# Changes to a minibinder against a YdhG-like protein

The target was a YdhG-like domain-containing protein from *Proteiniclasticum*.

Target sequence: MKTCKKCGTAYEKEKGHVCEVEKKEVESYILSQREEIQPLLREIRETILSAVPGAYEKISWKMPTFYKTHDIIHFAAFKNHWGLYPGPVAIEHFKERFEGLTYSKGAVQFPYDRPLDKKLIYDMTRWCHETGNHH

Starting binder sequence: GEEELERAIERFVREEMNALLEKVKRKGATLEQAEDAAEALIPEMASYINSAVSEELKPLAERLYARFAEKYLKEFVRKLKASQ

Modelled complex:
Amino acid sequence: MKTCKKCGTAYEKEKGHVCEVEKKEVESYILSQREEIQPLLREIRETILSAVPGAYEKISWKMPTFYKTHDIIHFAAFKNHWGLYPGPVAIEHFKERFEGLTYSKGAVQFPYDRPLDKKLIYDMTRWCHETGNHH
Amino acid sequence: GEEELERAIERFVREEMNALLEKVKRKGATLEQAEDAAEALIPEMASYINSAVSEELKPLAERLYARFAEKYLKEFVRKLKASQ
């Protein structure tokens, strides 16, 4: 039996816990961004959650972070792009699908004027969860 | 232990930021382009450290990283402006 340090709720470690404080932190992150990109950030969040039903969300490393027993994936918004941070093994696995995108060891960047590729986000998120190749 | 983790994280952050500085200077990036690149590197390093550190050390690693990212981002900007 554990007690959530953020909201004080008691829970069984094996079952996990949906922390409303953590969920509100992610909502606050999105609301703190420019108004014109907030709908996009909500779509990204929804796509990630749909790929792993029952995933939890928090702010970790100053980013929206999605997890179950372990971290699965992060995203973050910047001035000229948003980024997906699935970890280096996922980047190497999916890099042939990053046609025209800037990417690095642990990150892939998406310009805001590029159409949202929900399929790619979904596939990367699900792959990170199913294989355990995540943070 | 903890002292070794601290040194490893600082070295990693310092080396990544220095490598970026050399790259942006070599490519003739504008100040805005260089600052945008540095800002994007911050979550990239965070993600990498998060993937490499054991669960029990992640809270410490996150605190250490926040400190070093701030330190070396300030140094990056200072050095970049000095080179104009």

Every structure and binding outcome described here came from computation rather than experiment.

## 1. Positions 40 and 62

The first mutant carried tyrosine in place of binder Ala40 (helix 2) and leucine in place of Glu62 (helix 3). Predicted engagement fell far below that of the parent, meaning the best design so far. Glu62 had hydrogen-bonded to target Ser60 and the Trp61 backbone, which a leucine side chain cannot do, but no reliable pose emerged to separate the changes.

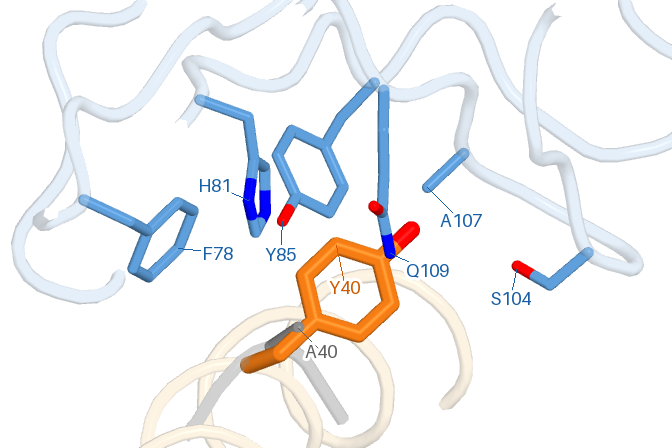
Tyrosine (orange) in place of Ala40 (gray), with target residues including Phe78, His81 and Gln109 in blue. These views use one predicted model apiece and draw its polar contacts as dashes; the text follows the consensus of the predictions, so the two can differ.

## 2. Positions 44 and 47

Lysine in place of Glu44 and asparagine in place of Ser47, both on helix 2, gave a much worse predicted binder. The original residues had hydrogen-bonded to target Ser104 and His135, respectively. Charge reversal or added bulk may have disrupted these bonds, although the mutant's placement was uncertain.

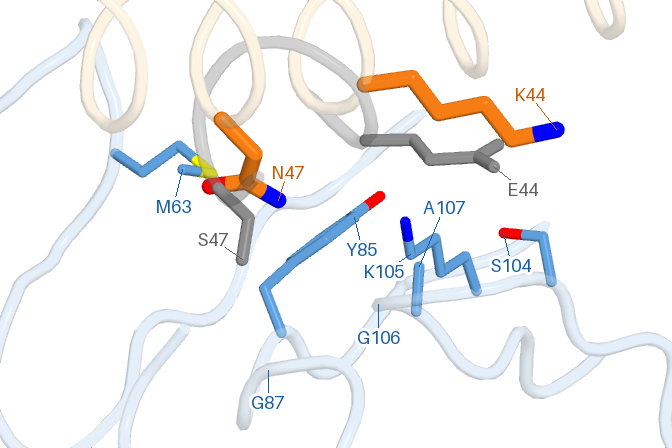
Lysine and asparagine in place of Glu44 and Ser47, near target Tyr85 and Ser104.

## 3. Positions 58 and 62

With leucine in place of Lys58 and isoleucine in place of Glu62, the mutant was predicted to bind far more weakly. It could not be positioned confidently. Lys58 had only grazed target Trp61, making the hydrogen bonds of Glu62 the likelier loss from helix 3.

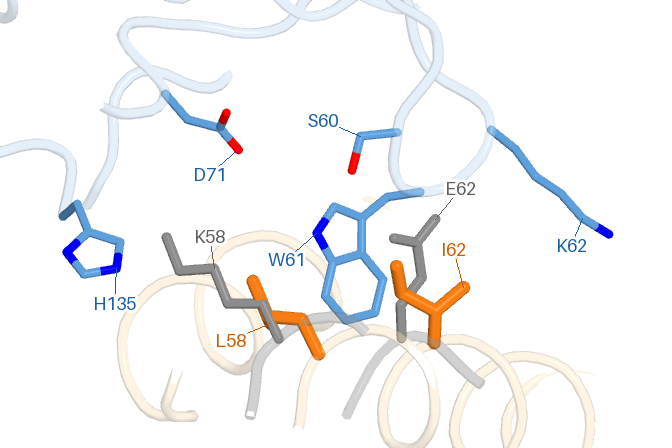
Leucine and isoleucine in place of Lys58 and Glu62, near target Ser60 and Trp61.

## 4. Positions 47, 51 and 58

Tyrosine in place of Ser47, leucine in place of Ser51 and methionine in place of Lys58 sharply reduced modelled engagement. Ser47 had rested against target Tyr85, where a ring may not have fitted, but no dependable structure was available to check this.

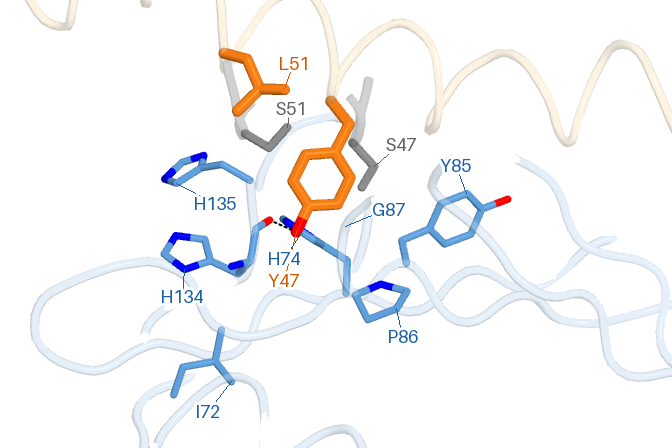
Tyrosine and leucine in place of Ser47 and Ser51, near target Tyr85 and His135.

## 5. Positions 46 and 55

Leucines in place of Ala46 (helix 2) and Glu55 (helix 3) made a much poorer predicted binder, with no settled pose. Ala46 had lain against target Trp61 and Glu55 had hydrogen-bonded to target His70, so crowding and a lost bond were both plausible causes.

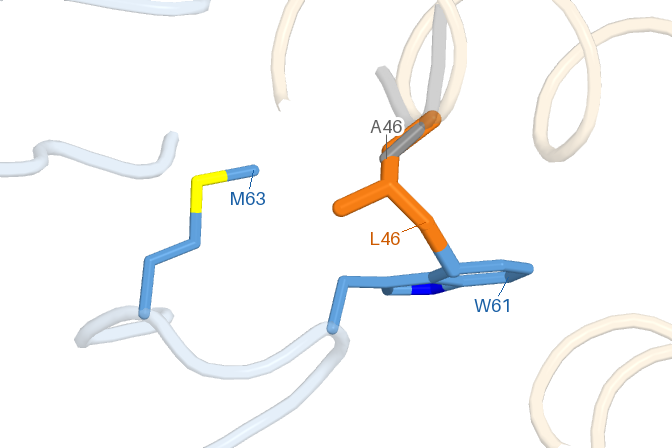
Leucine in place of Ala46, near target Trp61 and Met63.

## 6. Positions 39, 46 and 51

Helix 2 received valines in place of Glu39 and Ala46, and histidine in place of Ser51. All told, this mutant was expected to bind far more weakly. Val39 still met target Phe78, Val46 reached target Met63 as well as Trp61, and His51 hydrogen-bonded to the target's His135 backbone. These contacts did not explain the decline.

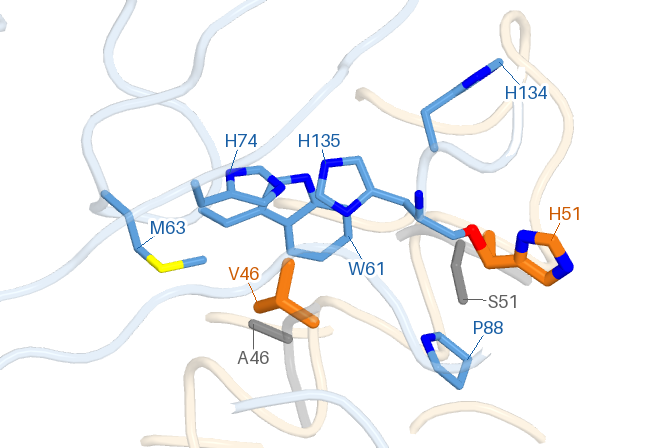
Valine and histidine in place of Ala46 and Ser51, near target Trp61, Met63 and His135.

## 7. Positions 32, 46 and 50

Threonine in place of Glu32, leucine in place of Ala46 and tyrosine in place of Asn50, all on helix 2, greatly reduced predicted engagement. Glu32 had formed a salt bridge with target Lys79, and Asn50 had hydrogen-bonded to target Trp61, Asp71 and His74. Either polar anchor may have suffered, though the new arrangement was unresolved.

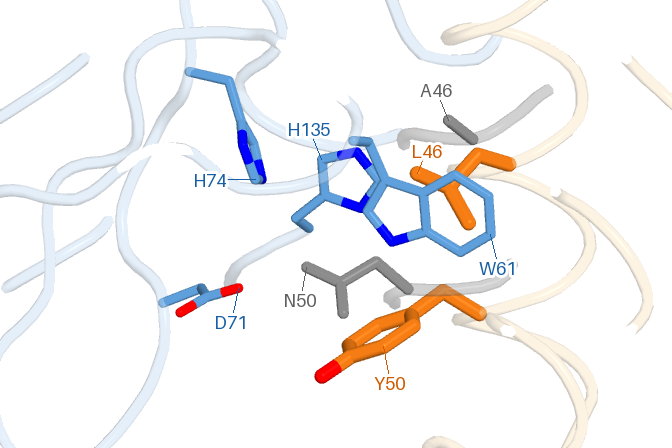
Leucine and tyrosine in place of Ala46 and Asn50, near target Trp61, Asp71 and His74.

## 8. Positions 36 and 50

Tyrosine in place of Asp36 (helix 2) and phenylalanine in place of Asn50 yielded a far worse computed binder, without a trustworthy pose. Asp36 had hydrogen-bonded to target Asn80, and phenylalanine could not reproduce the bonds of Asn50, suggesting that aromatic bulk substituted poorly for polar contacts.

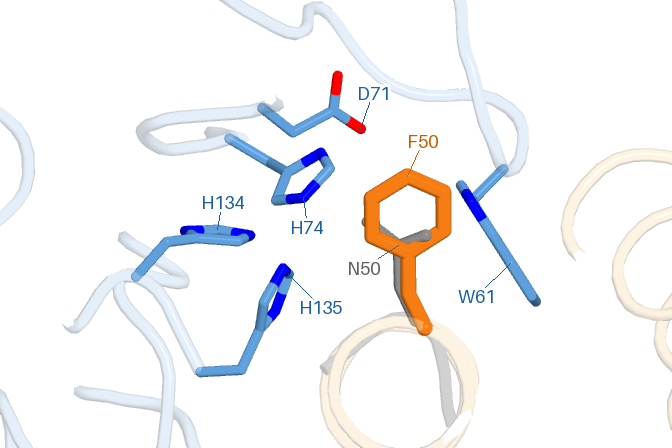
Phenylalanine in place of Asn50, near target Trp61, Asp71 and His74.

## 9. Positions 44 and 66

With aspartate in place of Glu44 and phenylalanine in place of Ala66 (helix 3), the mutant was predicted to bind more strongly and became the parent. The shorter acid kept its contacts with target Ser104 and Ala107 and added a hydrogen bond to the Gly106 backbone. Phe66 packed against target Trp61 and Lys62, whereas alanine had made no lasting contact. Either change may have helped. Elsewhere, binder Lys58 gained a salt bridge with target Asp71, while binder Glu62 lost its bond to target Ser60.

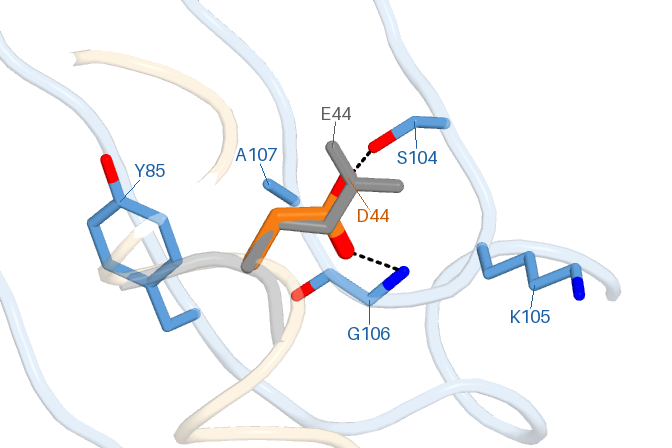
Aspartate in place of Glu44, near target Ser104, Gly106 and Ala107.

## 10. Positions 46 and 48

Glycine in place of Ala46 and glutamine in place of Tyr48, on helix 2, improved predicted engagement, and both were carried forward. Gln48 kept the contact with target Pro88 and added Lys105, while Gly46 scarcely reached target Trp61. A flexible polar side chain or extra room beside the tryptophan could have been responsible.

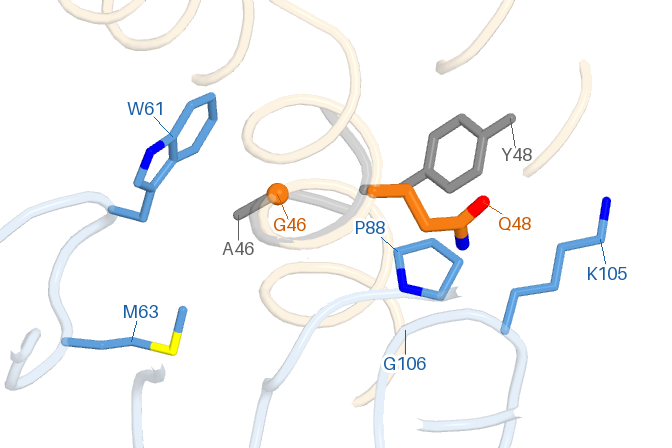
Glycine and glutamine in place of Ala46 and Tyr48, near target Trp61, Pro88 and Lys105.

## 11. Positions 43, 54 and 65

Alanine in place of Pro43, proline in place of Ser54 and leucine in place of Tyr65 gave a better predicted binder, which became the parent. Ala43 retained contact with target Met63, Phe78 and Tyr85, as did Leu65, on helix 3, with target Trp61. Position 54 stayed off the interface, and binder Glu32 gained packing against target Lys79. With contacts so similar, the benefit may have been conformational, since proline strains helices but can stiffen loops, and here it left helix 2 and appeared in a loop.

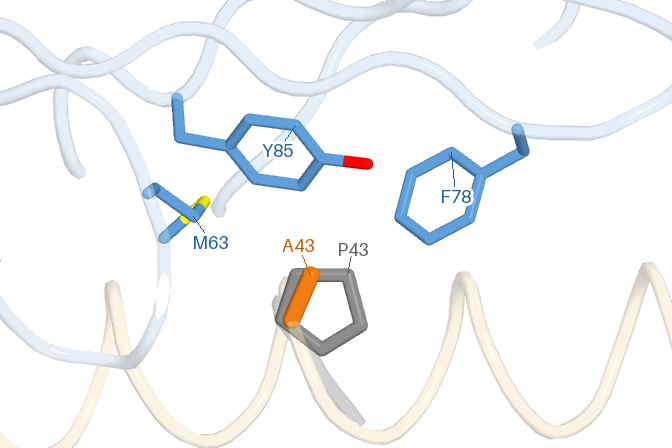
Alanine in place of Pro43, near target Met63, Phe78 and Tyr85.

## 12. Positions 36 and 48

With histidine in place of Asp36 and glutamate in place of Gln48, the mutant was expected to bind much more weakly. Glu48 formed a salt bridge with target Lys105, but His36 merely touched target Lys79, whose backbone aspartate had hydrogen-bonded. Binder Glu32, Ala43 and Asp44 also lost contacts, and together these losses apparently outweighed the new charge pair.

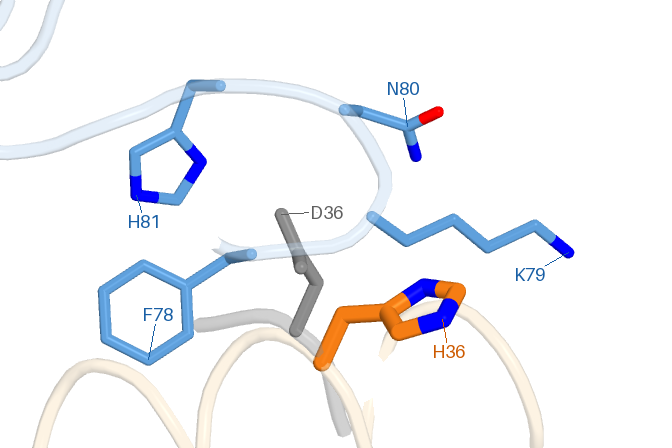
Histidine in place of Asp36, near target Lys79 and Asn80.

## 13. Positions 40, 49 and 50

Valine in place of Ala40 and tyrosines in place of Ile49 and Asn50 lowered modelled engagement steeply. Val40 added contact with target His81, and Tyr49 stayed against target Trp61. Tyr50 exchanged hydrogen bonds to target Trp61 and Asp71 for wider packing and a bond to the Tyr85 backbone. Binder Glu32, Ala43 and Asp44 again lost contacts, suggesting that bulk had displaced helix 2.

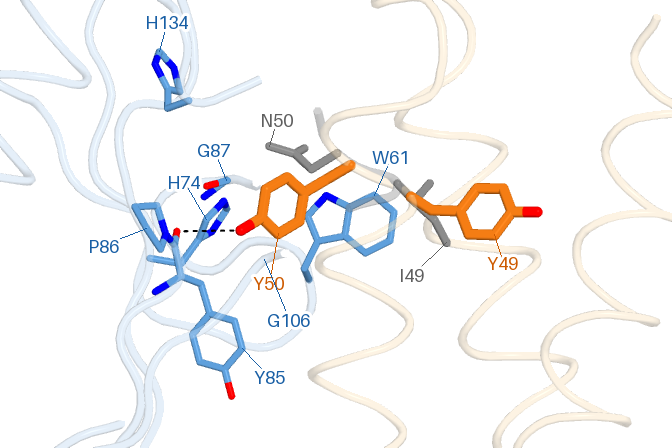
Tyrosines in place of Ile49 and Asn50, near target Trp61, His74 and Tyr85.

## 14. Positions 49, 51 and 66

Valines in place of Ile49 and Phe66, with histidine in place of Ser51, made a worse predicted binder. Val49 still reached target Trp61, but Val66 did not. His51 hydrogen-bonded to target Asn133 instead of the His134 backbone, and binder Lys58 lost its salt bridge. Reduced cover of the tryptophan may have contributed.

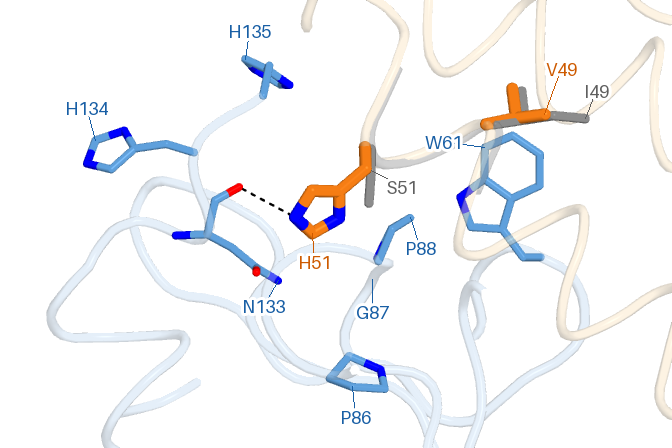
Valine and histidine in place of Ile49 and Ser51, near target Trp61, Pro88 and Asn133.

## 15. Positions 36 and 43

This mutant had methionine in place of Asp36 and leucine in place of Ala43. Overall, it was predicted to bind far more weakly. Met36 gave up the hydrogen bond to target Lys79 for packing around His81 and Gln109. Leu43 kept alanine's partners, but binder Asp44 lost packing against target Gly106 and Ala107, perhaps because the larger residues shifted the helix.

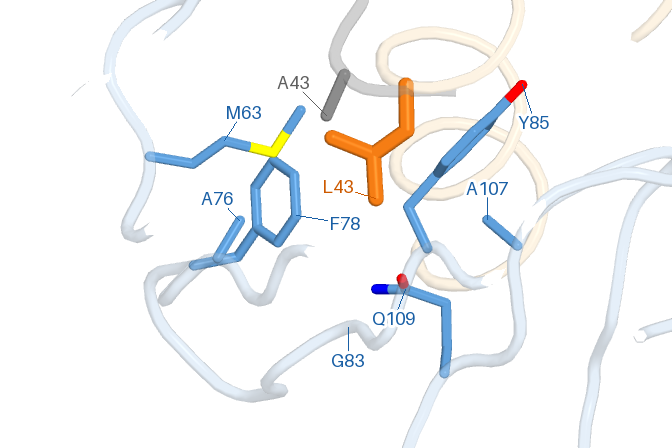
Leucine in place of Ala43, near target Met63, Phe78 and Tyr85.

## 16. Positions 39 and 50

Aspartate in place of Glu39 and glutamate in place of Asn50 left computed engagement comparable to that of the parent, which was retained. Asp39 still met target Phe78. Glu50 hydrogen-bonded to target Trp61 and His74 but approached the like-charged Asp71, whose salt bridge with binder Lys58 disappeared. Gains and losses seemingly cancelled.

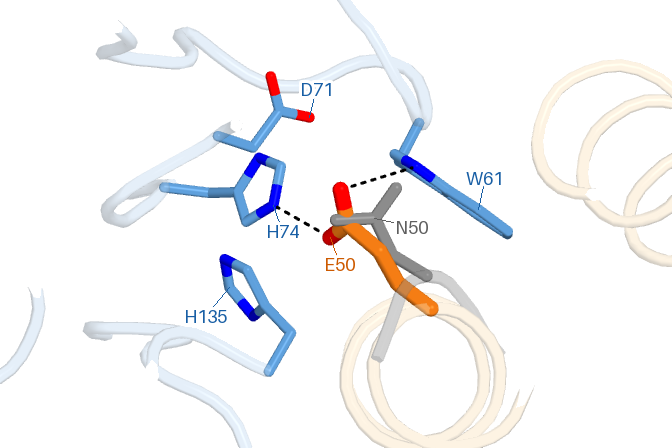
Glutamate in place of Asn50, near target Trp61, Asp71 and His74.

## 17. Positions 62 and 65

Phenylalanine in place of Glu62 and methionine in place of Leu65 produced a much worse predicted binder. Phe62 touched target Trp61 without glutamate's hydrogen bond to its backbone, and Met65 made no persistent contact. Binder Ile49 also lost its packing and Asn50 its hydrogen bonds, suggesting that the contacts around this tryptophan depended on one another.

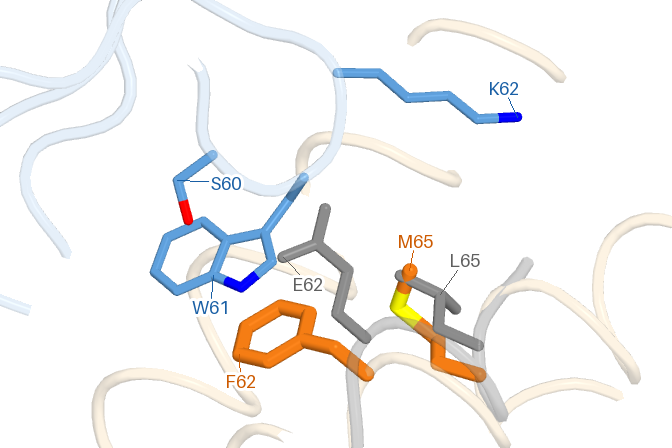
Phenylalanine and methionine in place of Glu62 and Leu65, near target Ser60 and Trp61.

## What the predictions favored

The best design was mutant 11, which also carried the changes of mutants 9 and 10 and was predicted to bind far better than the start, with a confidently modelled interface.

Final binder sequence: GEEELERAIERFVREEMNALLEKVKRKGATLEQAEDAAEALIADMGSQINSAVPEELKPLAERLLFRFAEKYLKEFVRKLKASQ

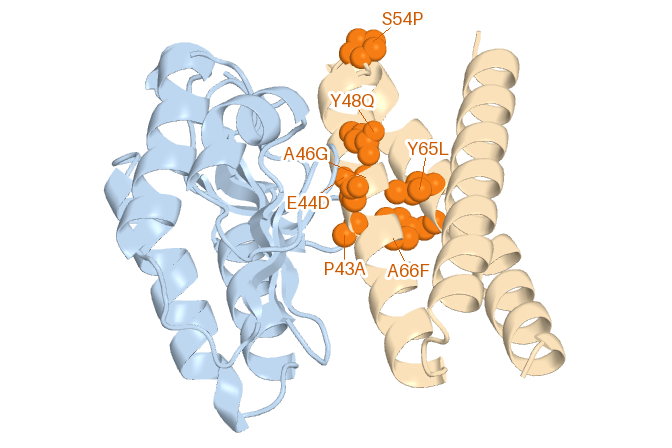
The final complex, with the target pale blue, the binder pale orange and side chains differing from the start as orange spheres.

The predictions favored surrounding target Trp61 with hydrophobic binder residues (Ile49, Leu65 and Phe66) and hydrogen-bonding ones (Asn50 and Glu62). Along helix 2, they favored small residues at 40, 43, 46, 47 and 51, facing the target surface around Phe78, Tyr85, Trp61 and His134. Binder Asp36 and Asp44 supplied short acids for bonding to the target backbone, and Gln48 lay against target Lys105. Binder Glu32 and Lys58 paired with target Lys79 and Asp71, respectively.

The predictions disfavored every mutant with a hydrophobic residue at binder position 62, an aromatic one at 50, or anything larger than alanine at 46. Because changes always came in combination, these preferences remained inferences, but together they pointed to a close-lying helix with intact polar contacts over added bulk.